# Nanobody edits against an ABM domain-containing protein

The target is an ABM domain-containing protein: MKFVQIIDFETERLDEMEQLLEGARQRMEGQEGGPTHRILLKDRDTPGRYLAVIEFESFEEAMRNNERPETSQMAEQLGALCTRAPRFVNCDLVDSRELK

The starting binder is a 126-residue nanobody (VHH): EVQLVESGGGLVQPGGSLRLSCAASGRLSDFKMLAWYRQAPGKGRELVAGIIGDEMTKYADSVKGRFTISRDNAKNTLYLQMNSLRPEDTAVYYCAASRESLGYGYLSKEEAYDYWGQGTLVTVSS

Backbone model:
């Protein structure tokens, strides 16, 4: 069963965060495991608030990703750009469909 | 006011086992992050094991494979099962809790936890 993290965060420095994420993606290119899909959402009603939806092939793959030293370093760098500590919701993917 | 109270510490021989319990006066299910920390004499306090929800766990390298963190929300209790104990596991063990789910990396950050117990002493000696 696929595993999804929803990350609720606030930042005034989204472009710096995206640069960090792109660097991490490039370093992981061609490697097995890690996030398989990401959706980044901006809250229309709360300035500076975003939601990232991060998909993994399984909870076990998410745990392997969590345990990489690079992940801890990246999380610290991203956290430094946030105006508060991010909040996480950990989910199992129940359904995902193309409706048109 | 929420209080955390540890129990189960004591004197044990190397290779032995202990189970620590941390009882919460409020609802344990209100805490999204829970952890066990320890402080050996003359050292700083360090993460032993942490848990987000029921299954997302993190262990210090020195205890992996020997210690297991778990929570029982019905009994309002956090547990630390300690097997194959070594003299270097001797420390005061503390229970810690946060109402926020702050992510895997925050399990090892003391400042992420708002509630702390008073500690229970574990001594591993021949």
């Amino acid at each position: 069963m696929k595993f999804v993290q929803i990350i609720d965060f606030e930042t005034e420095r989204l472009d710096e965060m995206e640069q960090l994420l792109e660097g991490a993606r490039q370093r992981m290119e061609g490697q097995e495991g890690g996030p398989t899909h990401r959706i980044l959402l901006k809250d229309r009603d709360t300035p500076g608030r975003y939601l990232a939806v991060i998909e993994f092939e399984s909870f076990e793959e998410a745990m392997r990703n969590n345990e990489r030293p690079e992940t801890s370093q990246m999380a610290e760098q991203l956290g430094a750009l946030c105006t508060r500590a991010p909040r996480f919701v950990n989910c199992d993917l129940v359904d995902s469909r193309e409706l048109k | 006011e929420v209080q955390l109270v540890e129990s189960g510490g004591g004197l044990v021989q190397p290779g032995g086992s202990l189970r620590l319990s941390c009882a919460a006066s409020g609802r344990l299910s209100d805490f999204k992050m829970l952890a066990w920390y320890r402080q050996a004499p003359g050292k700083g306090r360090e993460l032993v094991a942490g848990i987000i929800g029921d299954e997302m766990t993190k262990y210090a390298d020195s205890v992996k494979g020997r210690f297991t963190i778990s929570r029982d929300n019905a009994k309002n209790t956090l547990y630390l099962q300690m097997n194959s104990l070594r003299p270097e596991d001797t420390a005061v063990y503390y229970c810690a809790a946060s109402r926020e789910s702050l992510g895997y990396g925050y399990l090892s950050k003391e400042e992420a936890y708002d509630y702390w117990g008073q500690g229970t002493l574990v001594t591993v000696s021949s």

The site spans a helical surface, including target F59, M63 and N66, and a stretch where loop residues A85 and P86 lead into a strand carrying R87 and F88. The binder's CDR2 sits against F59 and M63, while its CDR3 reaches both regions. Numbering runs sequentially along each chain and follows no antibody scheme.

All the complexes here are computer models, so structures and binding outcomes alike are predicted rather than measured.

## Trial 1: E55N+S101R+G103D

In the starting design, binder E55 rests on target F59, S101 hydrogen-bonds to the backbone of target F88, and G103 just grazes that residue. In the E55N+S101R+G103D variant, the binder's predicted hold on the target is far weaker. No reliable pose emerges. Larger, charged side chains may disturb the pairing with the strand, but the three edits cannot be separated.

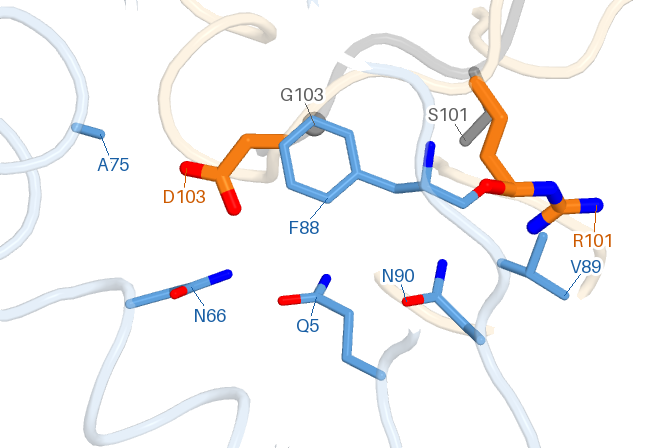
S101R and G103D near target N66, F88 and V89, with old side chains gray, new ones orange and target residues blue. These views use one predicted model apiece and draw its polar contacts as dashes; only those that persist from model to model count as bonds in the text.

## Trial 2: M56F

Binder M56, in CDR2, lies against target F59 and M63. M56F renders the modelled binder much less sticky toward the target. Its placement becomes uncertain, perhaps because a rigid ring fits this patch less readily than flexible methionine.

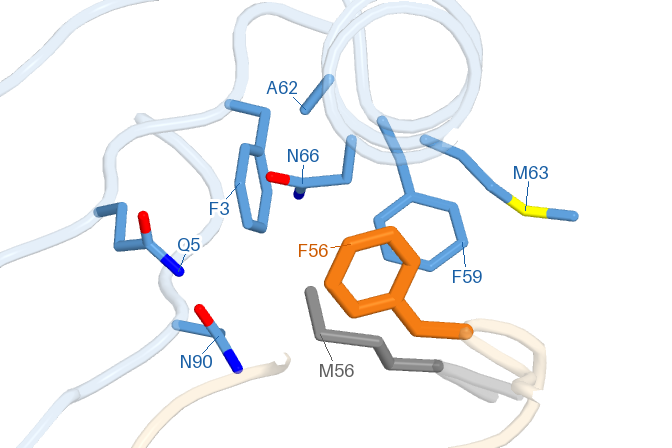
M56F among target F3, F59, M63 and N90.

## Trial 3: M56Y+S98G+G105Y

The same methionine on target F59 and M63 becomes tyrosine, alongside edits to CDR3 residues S98 and G105, neither of which has a steady target contact. Taken together, the edits appear to favor binding in the prediction, and all three enter the running best.

Y56 touches target F3, F59, M63 and N90 and hydrogen-bonds to Q5 and N66. Y105 lies on target A75 and E76, while G98 makes no lasting contact. Either ring could help by burying more surface, and this trial alone cannot assign the credit.

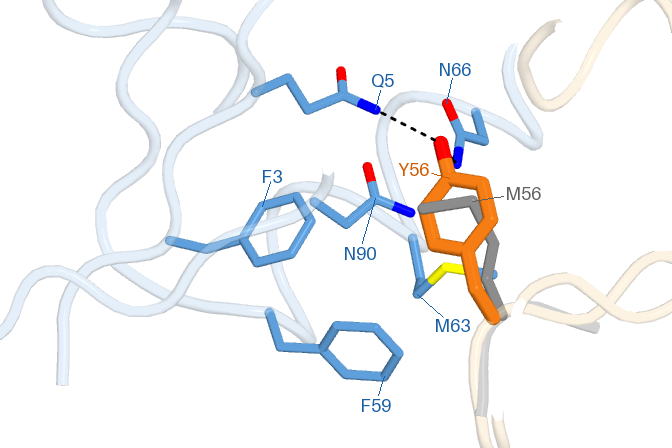
M56Y with target F3, Q5, F59, M63, N66 and N90.

## Trial 4: S101V+G103F+Y106F

Binder S101 bonds to the target's F88 backbone, G103 brushes F88, and Y106 covers target A85 and P86. With S101V+G103F+Y106F, the computed hold is far weaker than that of the running best. The model finds no convincing docked arrangement. A branched valine and a ring in place of glycine may distort CDR3, though no single edit can be blamed.

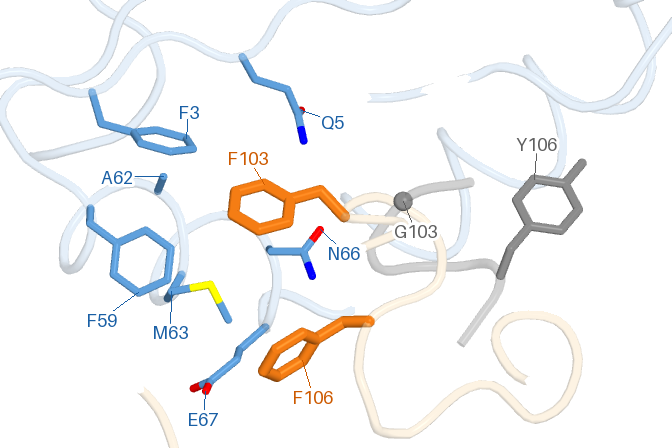
G103F and Y106F, shown with target residues including F59, M63 and N66.

## Trial 5: Y104E

Binder Y104, in CDR3, leans on the target's helical M63 and N66. Y104E is predicted to make the binder much less sticky. There is no dependable pose to inspect, but glutamate removes the aromatic surface and may put a negative charge close to target E67.

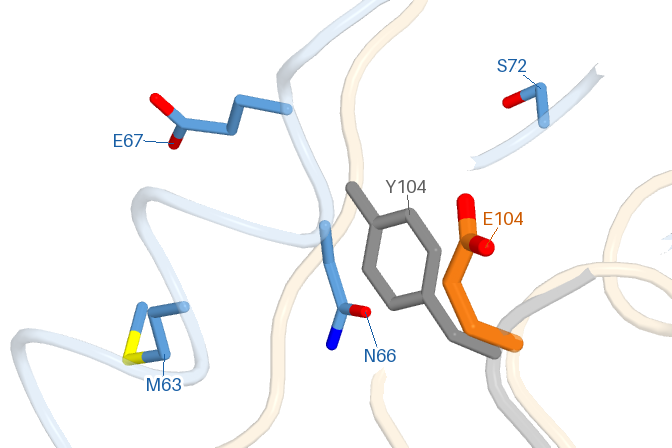
Y104E beside target M63, N66, E67 and S72.

## Trial 6: E100V

Binder E100 forms a salt bridge with target R87. Taken on its own, E100V appears to strongly disfavor binding in the model. Valine still touches R87 but cannot pair with its charge. That may contribute, as may the effect of a branched residue on the loop's shape.

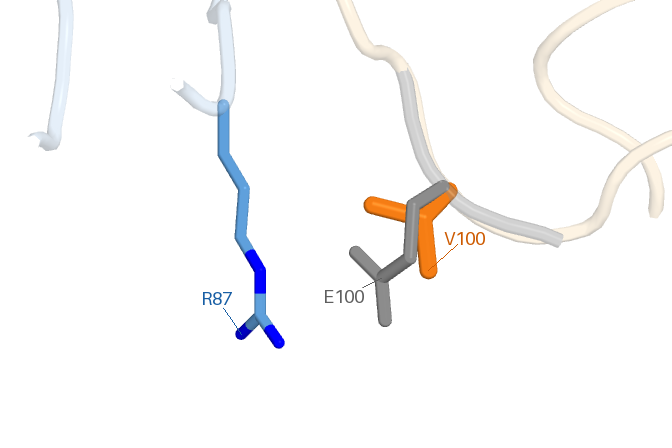
E100V next to target R87.

## Trial 7: Y105G

This edit returns binder Y105, which covers target A75 and E76, to glycine. In the Y105G variant, the predicted hold is far weaker, and the binder has no well-defined placement. Because Y56 and G98 are still present, the result points to Y105 as a major part of the gain in trial 3, probably through its packing against the helix.

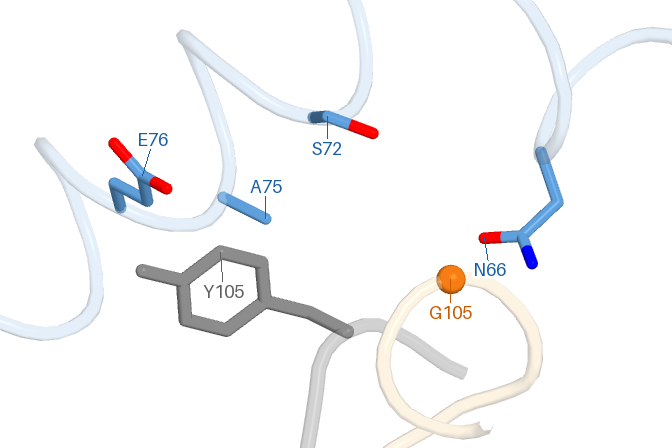
Y105G near target S72, A75 and E76.

## Trial 8: L102W

Binder L102 contacts target A85 and R87, where the loop meets the strand. L102W leaves the modelled binder less sticky. Tryptophan keeps only A85, and binder Y104 loses its contact with target M63. The bulky indole may shift CDR3 enough to disturb packing two residues away.

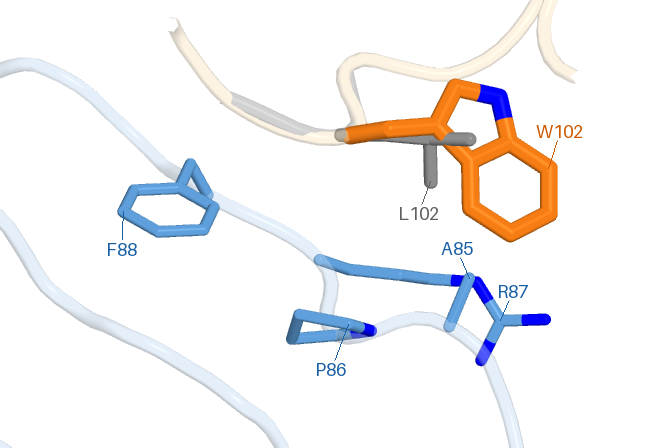
L102W alongside target A85, P86, R87 and F88.

## Trial 9: Y56M

Binder Y56 touches target F3, F59, M63 and N90, with hydrogen bonds to Q5 and N66. By itself, restoring methionine appears to favor predicted binding, so the running best is now the start plus S98G+G105Y.

M56 contacts just F59 and M63, and the contacts do not explain the gain. Methionine may fit with less strain, or tyrosine's hydrogen bonds may not repay the cost of shedding water. Trial 3 seems to succeed in spite of M56Y.

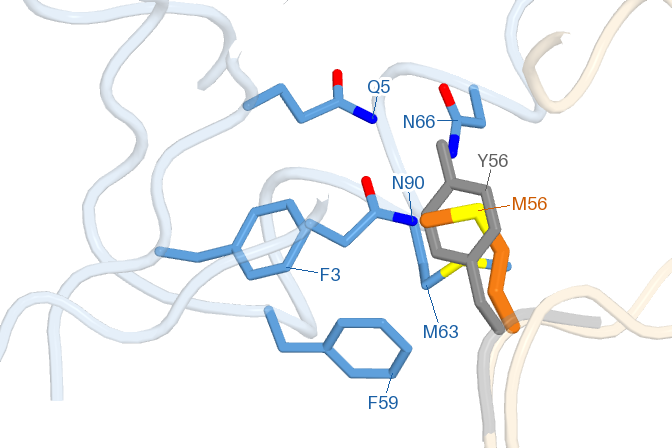
Y56M among target F3, Q5, F59, M63, N66 and N90.

## Trial 10: L102Y

In this running best, binder L102 rests on target A85. In the L102Y variant, the computed hold is essentially unchanged, and leucine stays. Tyrosine reaches both A85 and R87, but binder E100 loses its salt bridge to R87 and S101 loses a hydrogen bond to the target's F88 backbone. The gains and losses plausibly cancel.

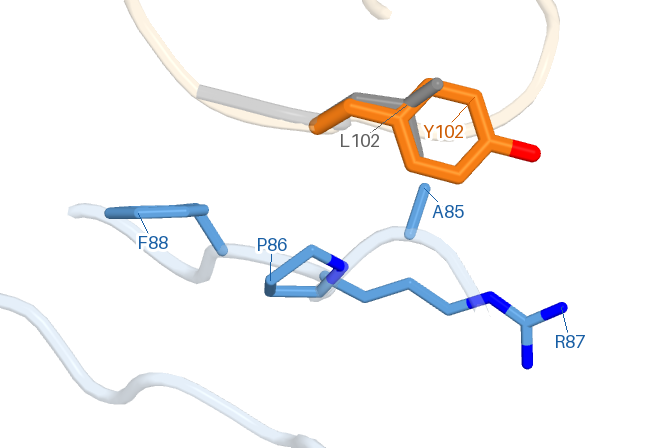
L102Y alongside target A85, P86, R87 and F88.

## Trial 11: Y104R

Arginine replaces the binder ring that sits on target M63 and N66. Y104R renders the binder far less sticky in the prediction.

R104 keeps both contacts, hydrogen-bonds to the N66 backbone and forms a salt bridge with target E67, as does binder K64. Those contacts do not account for the drop. One possibility is that exposed charge pairs, which compete with water, are worth less than a well-seated ring.

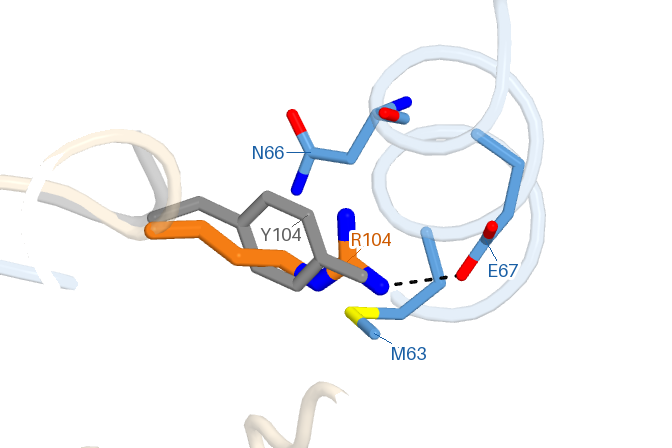
Y104R with target M63, N66 and E67.

## Trial 12: M56I

Binder M56, against target F59 and M63, becomes a branched residue of similar size. Taken alone, M56I appears to disfavor modelled binding. Isoleucine keeps both contacts and adds target N90, while binder Y104 comes off M63 and hydrogen-bonds to target E67. Branching near the backbone may upset the way positions 56 and 104 share M63.

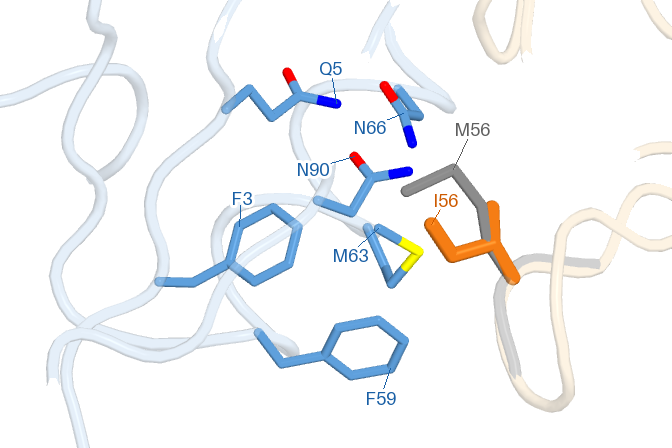
M56I near target F59, M63 and N90.

## Trial 13: Y104S

Serine keeps a hydroxyl at binder position 104 but drops the ring that meets target M63 and N66. The Y104S variant's expected hold is much weaker. S104 hydrogen-bonds to N66 and no longer reaches M63. Binder M56 picks up target F3 and binder L102 picks up target R87, apparently too little to replace the lost packing.

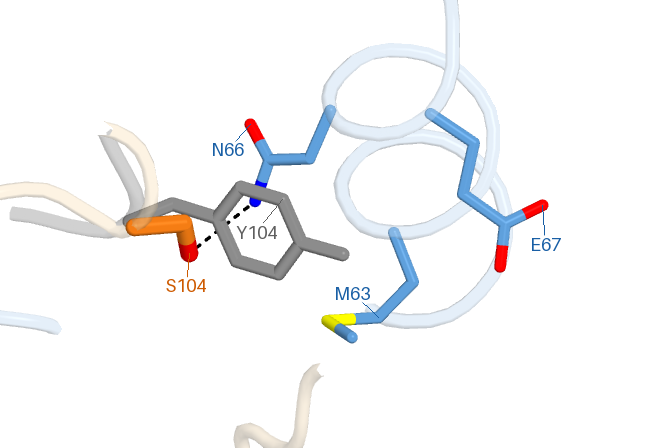
Y104S with target M63, N66 and E67.

## Trial 14: S101N

Binder S101 pairs backbone to backbone with target F88 and makes a further hydrogen bond to that backbone. S101N is predicted to make the binder stickier, and it joins the running best.

Asparagine preserves both kinds of hydrogen bond and also nestles against F88, which may explain the gain. Binder Y106 loses target P86, and E100 loses its salt bridge to target R87. That bridge therefore seems dispensable here, and its loss is unlikely to be the whole story behind E100V.

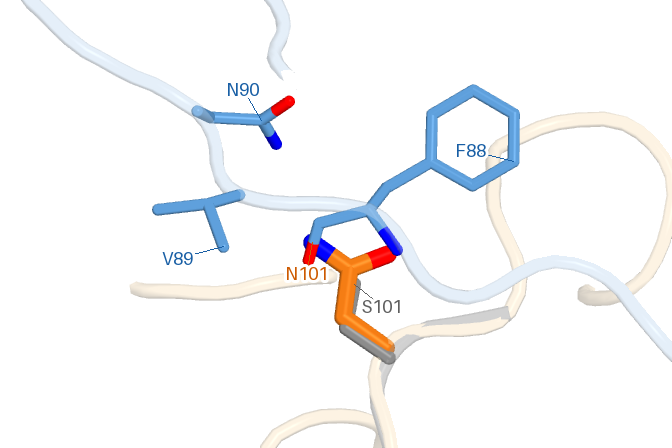
S101N beside target F88, V89 and N90.

## Trial 15: Y104I

Binder Y104 still lies on target M63 and N66 in the new running best. On its own, Y104I appears to weigh heavily against computed binding. Isoleucine touches only N66, although the bridge from binder E100 to target R87 returns. Hydrophobic character seems insufficient without the reach and flat face of the ring.

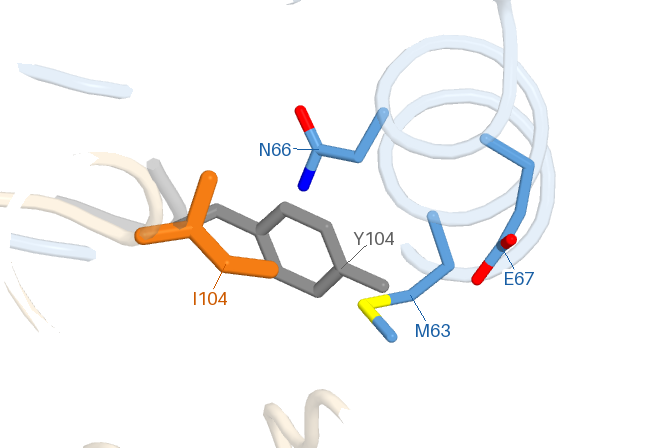
Y104I with target M63, N66 and E67.

## Trial 16: Y104K

Here a long, flexible lysine replaces the binder tyrosine on target M63 and N66. In the Y104K variant, the predicted hold is far weaker. Lysine only skims target N66 and E67, suggesting again that a positive charge near E67 is a poor substitute for aromatic packing.

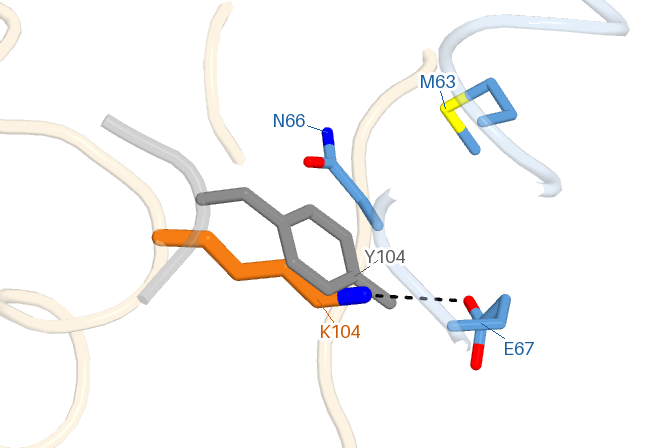
Y104K with target M63, N66 and E67.

## Trial 17: Y105I

Binder Y105 now spans target S72, A75 and E76. Y105I leaves the modelled binder about as sticky as before, and tyrosine is kept. Isoleucine covers the same residues, and binder K109 gains a salt bridge with E76. Set beside the glycine result, this suggests that position 105 needs nonpolar bulk but not necessarily a ring.

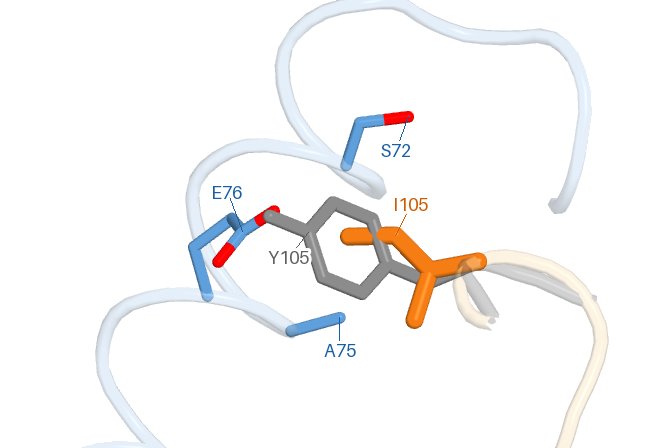
Y105I against target S72, A75 and E76.

## The final design and what the target wants

The overall best is the start plus S98G+S101N+G105Y: EVQLVESGGGLVQPGGSLRLSCAASGRLSDFKMLAWYRQAPGKGRELVAGIIGDEMTKYADSVKGRFTISRDNAKNTLYLQMNSLRPEDTAVYYCAAGRENLGYYYLSKEEAYDYWGQGTLVTVSS

It is predicted to bind far better than the start, and its interface is modelled with confidence.

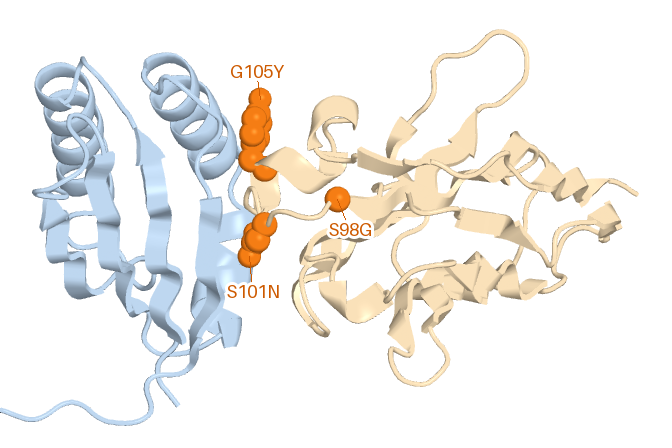
The whole final complex, with the target pale blue, the binder pale orange and the side chains that differ from the start as orange spheres.

On the target's helical surface, the predictions favor closely fitted packing. Binder position 104 does best with tyrosine on target M63 and N66, since glutamate, arginine, serine, isoleucine and lysine all fare far worse. Position 56 favors flexible methionine on target F59 and M63 over aromatic or branched replacements. Position 105 wants a substantial side chain across target S72, A75 and E76, with tyrosine and isoleucine about equal.

Along the target's loop and strand, the models favor asparagine at binder 101, which both hydrogen-bonds to F88 and packs against it. Glutamate is preferred to valine at 100, and leucine or tyrosine to tryptophan at 102. Binder E55 on target F59 and Y106 on target A85 remain in the interface, but like G98 and G103 they are never tested alone.

The predictions argue against removing the ring at 104, leaving glycine at 105 or overfilling 102. They also caution against judging an edit by its added contacts, because Y56 and R104 both make extra polar interactions yet have weaker predicted binding than M56 and Y104.